# Fitting a minibinder to a stress-response A/B barrel protein

The starting design is a helical minibinder of 70 residues that rests its first and third helices against a stress-response A/B barrel domain-containing protein from Alphaproteobacteria.

Target sequence: MHRHTVLFNLKEDANETQVIERLRELAALPTVVAMVLEENIVPISDNSPYKWCLIGDFNDTDAREAYEKHETHVDIIRTTFLPNISGFIMSDINF

Starting design: SRAALQQKIRDEAEDLLNIVKPNLSPEDFSEAAAEVRQVAKEGAGEVQNEKMVEETQQKNIDVVVYYLFN

The predicted pose of the binder on its target:
């Protein structure tokens, strides 16, 4: 099992509802076993600076790589994610 | 003004680089930054309107997408 985690913030001028709705479409992509996209419940601070958390689970790292290279994923990253975020970090684990 | 559009192109390029820097190796960041800055320089040289600012930023987004996923 591979778990891909993205923590991110949106720009102040981003349309948050529209951005999040578009990102939720990632859950339907091939190879996605499960996906969660939710707000951080902890108040924002230096130790917890990101408002949004996206977690994707895949059968293995090859499945996660296929997801990343999928044309719909690339399109969402180009048109919705990168234009509207103020920062992000990622983590990838096997278990 | 044209000068304001040129400054917006440069500012958006550097902002994008700052956003992606933590997610790239130092080598990949150096290569991405060189390409992003060259695209911004060329875009600033040609810019006449806000649409061209957006087009330049989209080219730079495509550069960083390459480095994030390849």
């Amino acid at each position: 099992m591979h778990r891909h985690t993205v923590l991110f913030n949106l720009k102040e001028d981003a349309n948050e509802t529209q951005v999040i709705e578009r990102l939720r479409e990632l859950a339907a992509l091939p190879t996605v076993v499960a996906m969660v996209l939710e707000e951080n419940i902890v108040p924002i601070s230096d130790n917890s600076p990101y408002k949004w958390c996206l977690i994707g689970d895949f059968n293995d790292t090859d499945a996660r790589e296929a997801y990343e290279k999928h044309e719909t994923h690339v399109d969402i990253i180009r048109t919705t994610f990168l234009p509207n975020i103020s920062g992000f970090i990622m983590s990838d684990i096997n278990f | 003004s044209r000068a304001a559009l040129q400054q917006k192109i440069r500012d958006e390029a550097e902002d994008l680089l700052n956003i992606v820097k933590p997610n790239l190796s130092p080598e990949d960041f150096s290569e991405a930054a060189a390409e992003v800055r060259q695209v911004a320089k060329e875009g600033a040289g040609e810019v006449q309107n806000e649409k061209m600012v957006e087009e330049t930023q989209q080219k730079n987004i495509d550069v960083v997408v390459y480095y994030l996923f390849n």

Nothing here is measured; every structure and every effect on binding is a prediction.

On binder helix 1, Ile19 lies along target Ile85, Ser86, Gly87 and Phe88, where a loop becomes a strand. Binder Asn23 touches target Phe88 and Met90 and hydrogen-bonds to the Phe88 backbone. On helix 3, Ile61 meets target Arg78, Leu82 and Pro83, while Asp62 forms a salt bridge with that arginine and Val65 leans against it. Further along, binder Leu68 touches target Leu82, and binder Phe69 reaches target Glu68, His73 and Ile77.

All substitutions are in the binder. Each mutant is made from, and compared with, the best design so far, called the parent.

## 1. Position 69

Would p.Phe69Leu make the binder better? Probably, yes.

Near the end of helix 3, phenylalanine spans target Glu68, His73 and Ile77, whereas the smaller leucine touches only Glu68. The ring may fit awkwardly there, though the contacts alone do not explain the gain. Leu69 is carried forward.

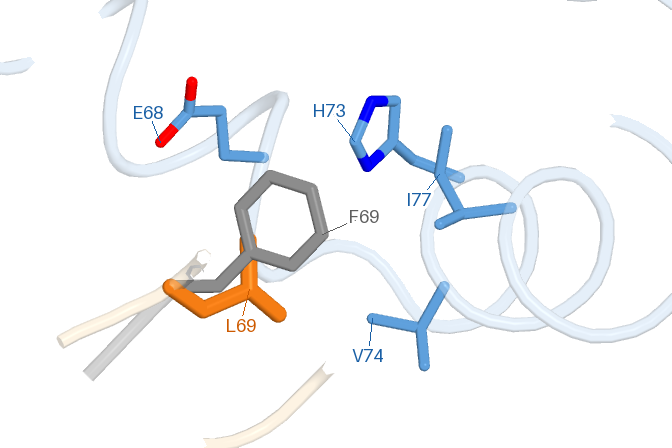
The p.Phe69Leu substitution, with the old side chain gray, the new one orange, and target Glu68, His73, Val74 and Ile77 blue. These views use one predicted model apiece and draw its polar contacts as dashes; some don't hold up in repeat predictions, and the text doesn't count them.

## 2. Positions 23, 58 and 60

Does the mutant with p.Asn23His, p.Gln58Met and p.Asn60Val bind more tightly than the parent? Yes, it is predicted to.

His23 keeps the hydrogen bond and packing with target Phe88, and trades Met90 for Ile89. On helix 3, Gln58 only grazes target Arg78, but Met58 settles against it, plausibly because methionine suits the arginine's hydrocarbon stem. Position 60 has no lasting contact either way. Binder Leu16 also gains target Leu82, while binder Leu68 loses Phe88. The credit cannot be divided, and all three substitutions stay.

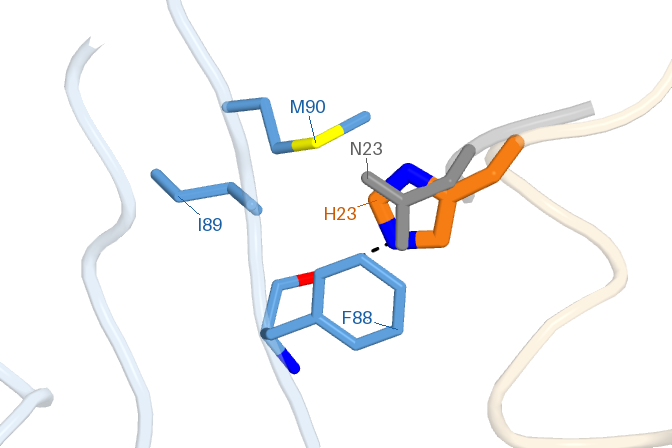
The p.Asn23His substitution beside target Phe88, Ile89 and Met90.

## 3. Position 19

Is p.Ile19His a gain, a loss or a wash? A large predicted loss.

In this parent, isoleucine touches target Ile85, Ser86 and Phe88. Histidine exchanges Phe88 for Gly87 and adds a hydrogen bond to the Ser86 backbone. That bond apparently cannot repay the cost of replacing a snug hydrophobic side chain with a polar ring. Ile19 stays.

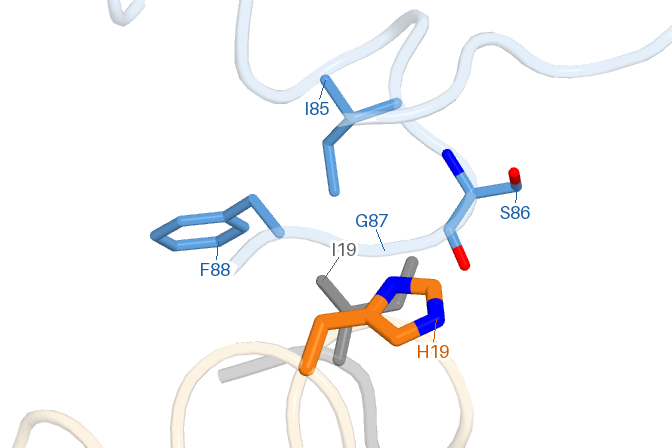
The p.Ile19His substitution beside target Ile85, Ser86, Gly87 and Phe88.

## 4. Positions 30, 48 and 57

How do p.Ser30Glu, p.Gln48Lys and p.Gln57His look for binding? Unremarkable, with predicted binding about the same.

These positions lie in helix 2, a loop and helix 3, respectively. None engages the target consistently before or after, which probably explains why even new charges matter so little. The parent is kept.

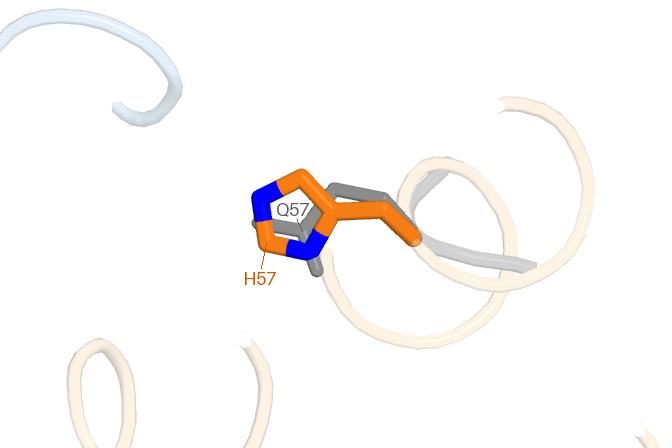
The p.Gln57His substitution, with no target residue near enough to draw.

## 5. Positions 38 and 65

Can we say that p.Gln38Glu with p.Val65Ile outperforms the parent? We can, as a prediction.

Position 38, on helix 2, stays clear of the target. Val65 touches only target Arg78, but isoleucine, one carbon larger, also reaches Ile77 and Leu82. Binder Ile19 picks up target Gly87 too. Fuller hydrophobic packing at 65 is the likelier explanation, although neither substitution is tested alone. Both pass into the new parent.

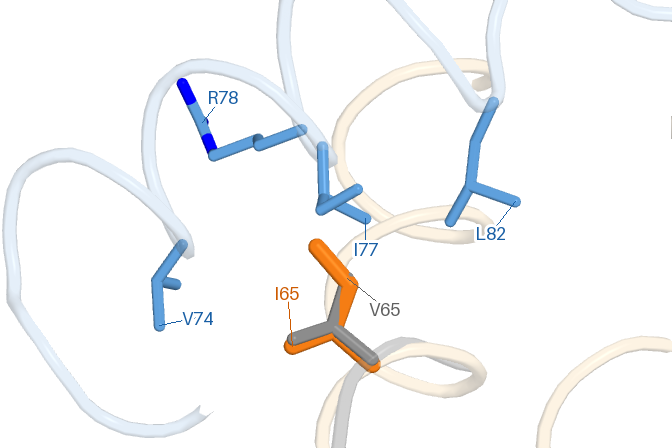
The p.Val65Ile substitution among target Val74, Ile77, Arg78 and Leu82.

## 6. Positions 58, 61 and 62

Is a mutant with p.Met58Trp, p.Ile61Val and p.Asp62Gln likely to gain or lose affinity? It is expected to lose a great deal.

All three parent residues touch target Arg78. The mutant adds bulk at 58, trims 61 and removes the negative charge at 62, which may together undo that grip. It cannot be placed reliably on the target, so its new contacts are unknown. The parent stands.

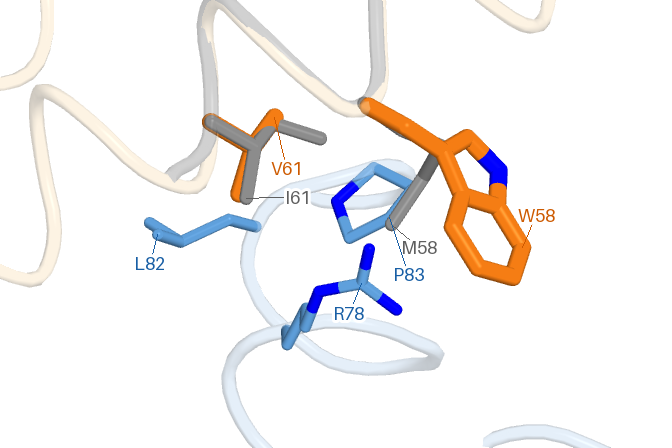
The p.Ile61Val and p.Met58Trp substitutions, overlaid on the parent's pose, with target Arg78, Leu82 and Pro83.

## 7. Positions 19 and 64

Would p.Ile19Leu with p.Val64Glu improve the binder? Probably not; the prediction is worse.

Leu19 keeps target Ile85, Gly87 and Phe88 but exchanges Ser86 for Leu82. On helix 3, Glu64 gives up valine's faint touch on target Leu82, while Leu69 regains target Glu68. Either leucine's different branching or a charge near a hydrophobic patch could be responsible. Neither substitution is kept.

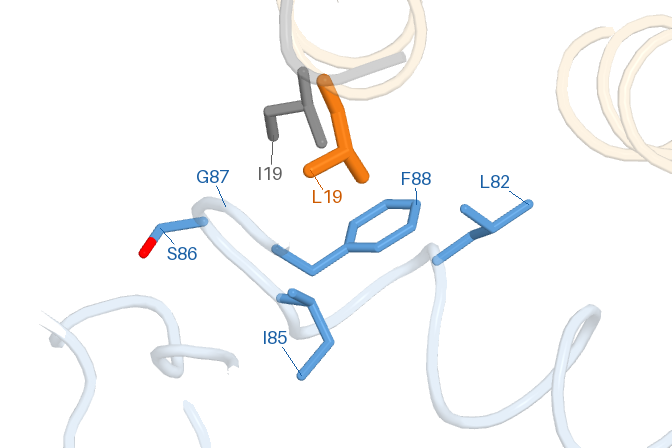
The p.Ile19Leu substitution with target Leu82, Ile85, Ser86, Gly87 and Phe88.

## 8. Position 61

Does p.Ile61Val alone give tighter binding than the parent? No, modelled binding is weaker.

Valine still meets target Arg78 and Leu82 but falls short of Pro83. Both side chains are hydrophobic and branch at the same point, so the missing carbon probably leaves a gap. Ile61 remains.

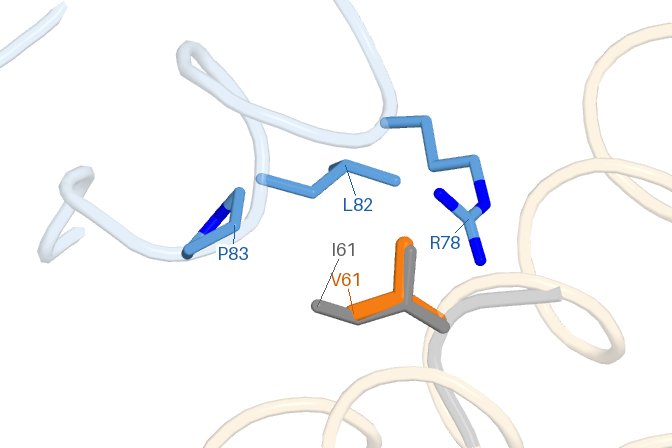
The p.Ile61Val substitution beside target Arg78, Leu82 and Pro83.

## 9. Positions 57 and 60

What about p.Gln57Phe with p.Val60Met: gain, loss or wash? A wash, by prediction.

Gln57 only brushes target Lys11 and Pro83, whereas phenylalanine rests on Pro83. Position 60 remains out of contact. Meanwhile binder Ile61 loses that same proline, and binder Ile19 loses target Gly87, so the new packing may merely replace the old. The parent is unchanged.

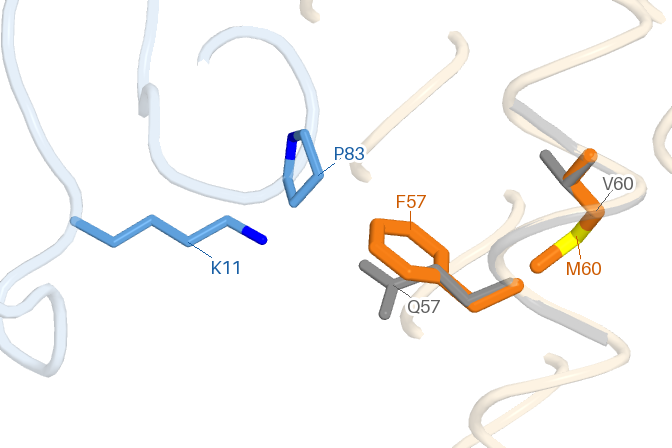
The p.Gln57Phe and p.Val60Met substitutions with target Lys11 and Pro83.

## 10. Position 23

How does p.His23Met look for binding? Poor; predicted binding deteriorates sharply.

Methionine still touches target Phe88 and exchanges Ile89 for Met90, but the hydrogen bond to the Phe88 backbone disappears. Covering a strand's polar backbone without offering it a partner is generally costly, and that may be the trouble here. His23 stays.

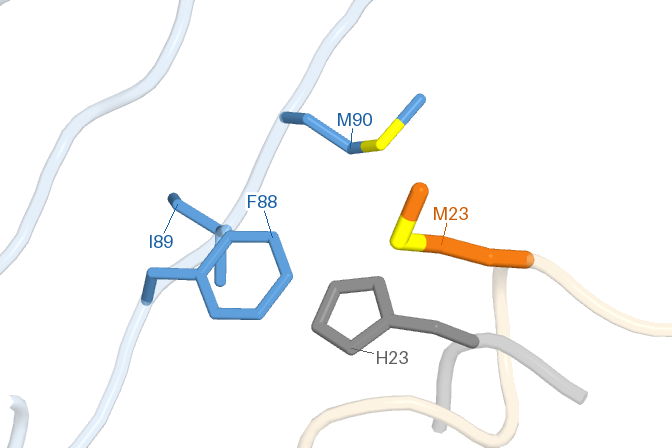
The p.His23Met substitution beside target Phe88, Ile89 and Met90.

## 11. Position 61

Is it fair to say that p.Ile61Met outperforms the parent? No, it is predicted to fall far short.

Methionine holds target Leu82 and Pro83 but lets go of Arg78, and binder Ile19 loses target Gly87. Taken with the valine mutant, this suggests that the site needs isoleucine's shape as well as its hydrophobicity. We keep Ile61.

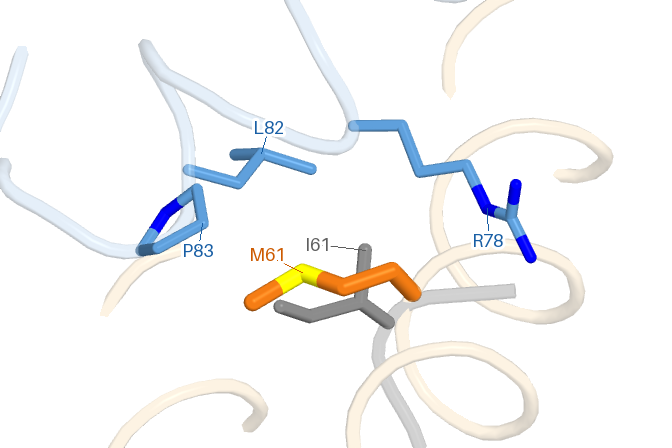
The p.Ile61Met substitution beside target Arg78, Leu82 and Pro83.

## 12. Positions 23, 58 and 62

Should we expect p.His23Pro, p.Met58Arg and p.Asp62Ser to raise or lower affinity? We should expect a steep fall.

Pro23 touches target Phe88 without the hydrogen bond, and proline can distort a helix. Arg58 loses hold of the like-charged target Arg78, which Ser62 only skims, with no salt bridge. Binder Ile61 also loses target Leu82 and Pro83. New contacts from binder Leu68 to target Phe88 and binder Leu69 to target Glu68 apparently cannot compensate. No single substitution can be blamed, and none is kept.

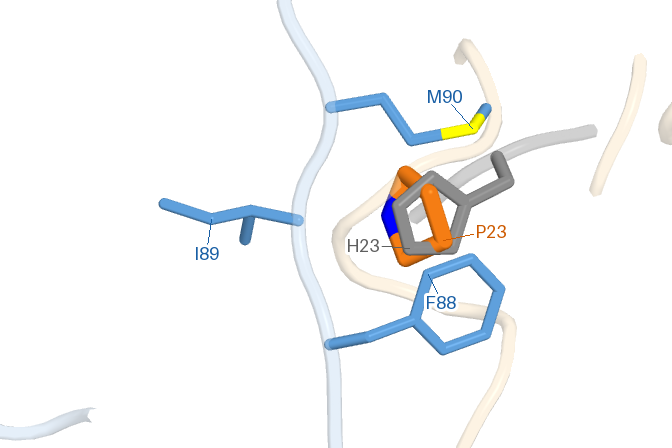
The p.His23Pro substitution beside target Phe88, Ile89 and Met90.

## 13. Position 58

Would p.Met58Glu make a better binder? Probably not; it looks worse in the prediction.

We might imagine glutamate pairing with target Arg78, but it forms no stable contact, and methionine's packing on that arginine is lost. This position seems better served by nonpolar surface than by an opposite charge. Met58 stays.

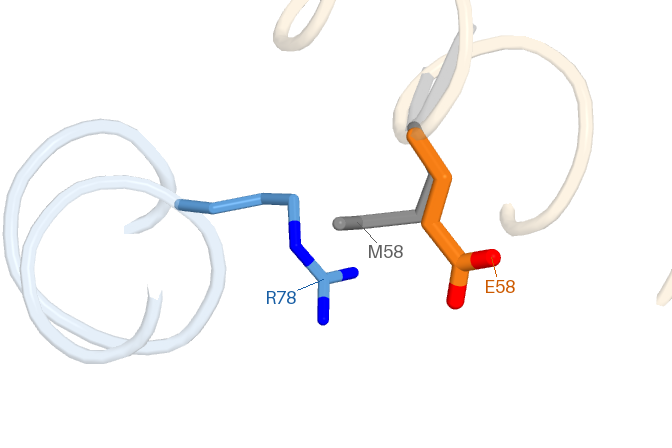
The p.Met58Glu substitution beside target Arg78.

## 14. Positions 23 and 64

Does the mutant with p.His23Tyr and p.Val64Phe hold the target more tightly? No, computed binding is much weaker.

Tyr23 retains the backbone hydrogen bond and the packing with target Phe88 and Ile89, and adds Met90. Phe64 loses valine's slight contact with target Leu82. These contacts do not explain so large a drop, though either bulky ring might be hard to accommodate. The parent stands.

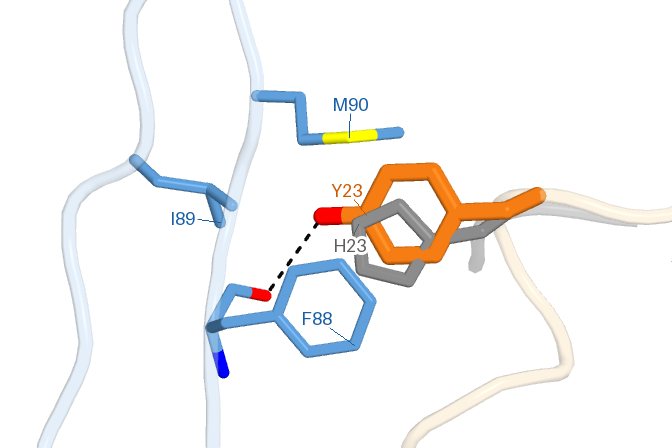
The p.His23Tyr substitution beside target Phe88, Ile89 and Met90.

## 15. Position 57

A quick check on p.Gln57Asn: gain, loss or wash? The prediction is a wash.

The shorter amide gives up glutamine's glancing contacts with target Lys11 and Pro83. They seem to contribute little, in keeping with the mutants that carry histidine or phenylalanine here. Gln57 remains.

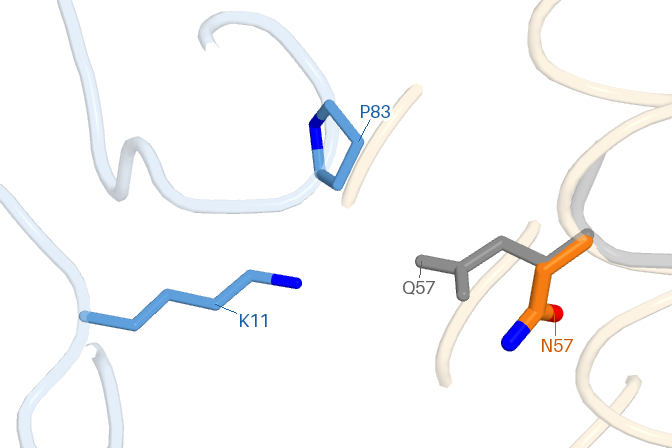
The p.Gln57Asn substitution with target Lys11 and Pro83.

## 16. Positions 62 and 64

How does p.Asp62Gln with p.Val64Ile look? Very poor, with a large predicted loss of binding.

In the parent, Asp62 pairs with target Arg78, while Val64 scarcely reaches target Leu82. No trustworthy arrangement emerges for the mutant complex. The missing charge is the stronger suspect, but the effect of Ile64 cannot be separated out. Both substitutions are dropped.

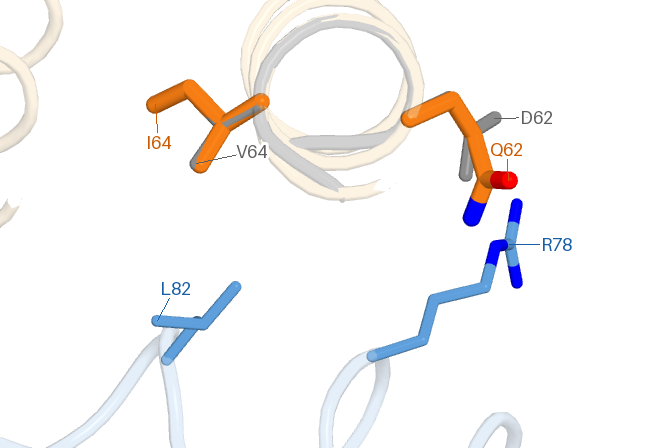
The p.Asp62Gln and p.Val64Ile substitutions, overlaid on the parent's pose, with target Arg78 and Leu82.

## 17. Position 19

Can we claim that p.Ile19Trp outperforms the parent? No, it is predicted to underperform badly.

Tryptophan leaves target Ile85, Ser86 and Gly87, lying on Phe88 and Met90. Binder His23 also shifts to Met90, losing its hydrogen bond and its packing with Phe88 and Ile89. Binder Glu12 gains a salt bridge to target Lys11, and binder Leu69 meets target Lys69. The large ring seems to push the binder into a poorer position, and Ile19 stays.

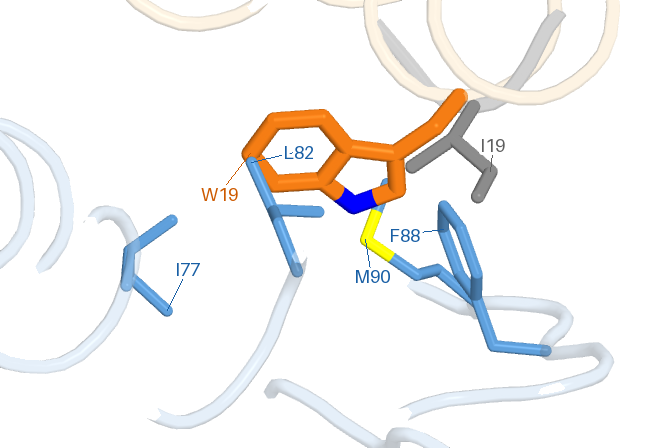
The p.Ile19Trp substitution, with the parent overlaid on the mutant's pose, near target Ile77, Leu82, Phe88 and Met90.

## 18. Positions 16 and 62

Is p.Leu16Glu with p.Asp62Asn likely to gain or lose affinity? It is predicted to lose heavily.

Leu16, on helix 1, lightly touches target Leu82, an unpromising neighbor for a charge. Asparagine preserves the size of Asp62 but cannot form its salt bridge with target Arg78. Either change could matter, and the mutant's placement is too uncertain to reveal new contacts. The parent is kept.

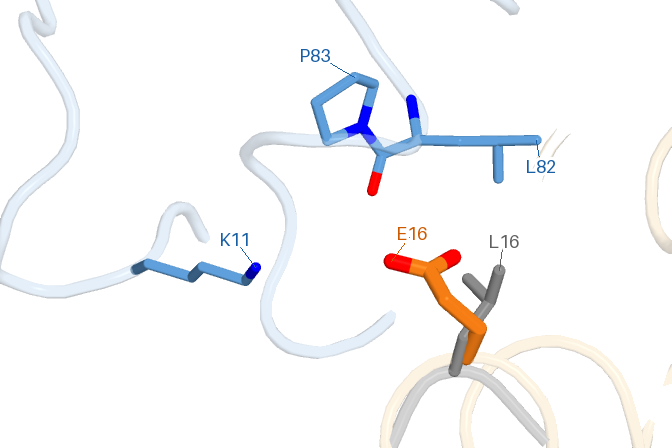
The p.Leu16Glu substitution, overlaid on the parent's pose, with target Lys11, Leu82 and Pro83.

## 19. Position 19

Would p.Ile19His help now that the parent carries Glu38 and Ile65? Probably not; the prediction is again far worse.

Histidine keeps target Ile85, Ser86 and Gly87 and bonds to the Ser86 backbone, but once more loses Phe88. The extra packing on helix 3 apparently cannot offset this mismatch on helix 1. Ile19 remains.

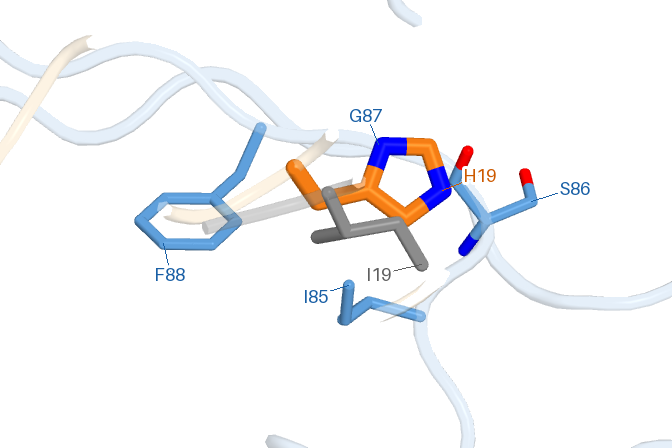
The p.Ile19His substitution with target Ile85, Ser86, Gly87 and Phe88.

## What does this target want from a binder?

The best design overall is mutant 5, which carries p.Asn23His, p.Gln38Glu, p.Gln58Met, p.Asn60Val, p.Val65Ile and p.Phe69Leu. It is predicted to bind far better than the starting design, and its interface is modelled with confidence.

Final design: SRAALQQKIRDEAEDLLNIVKPHLSPEDFSEAAAEVREVAKEGAGEVQNEKMVEETQMKVIDVVIYYLLN

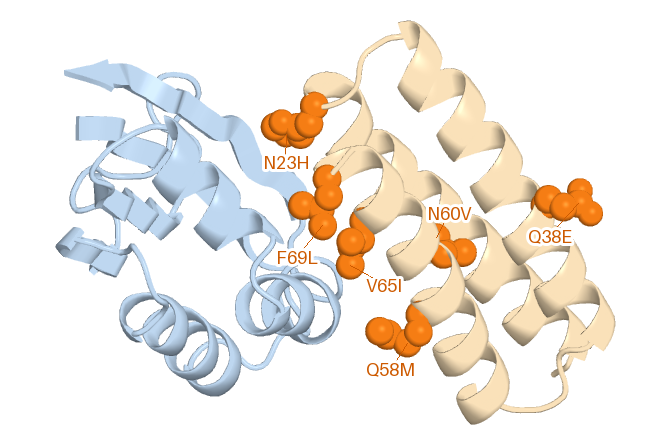
The whole final complex, with the target pale blue, the binder pale orange, and side chains that differ from the start as orange spheres.

The predictions favor two areas of contact. Along the target stretch from Ile85 to Ile89, they favor a compact, branched hydrophobic residue at binder position 19, with isoleucine the best tried, and a modestly sized partner for the Phe88 backbone, such as histidine, at 23.

Around target Arg78 and the neighboring Ile77, Leu82 and Pro83, they favor methionine at binder position 58, isoleucines at 61 and 65, and a negatively charged aspartate at 62. Every mutant lacking Asp62 fares far worse, although each also carries another substitution.

The predictions argue against histidine or tryptophan at 19, losing the hydrogen bond at 23, a charge at 58, and a shorter or unbranched side chain at 61. They prefer leucine to phenylalanine at 69 and appear tolerant at 30, 48, 57 and 60. Val64 is safest left alone, though it is never tested by itself. Throughout, they favor side chains that preserve the fit of both helices over those that win a new contact by disturbing it.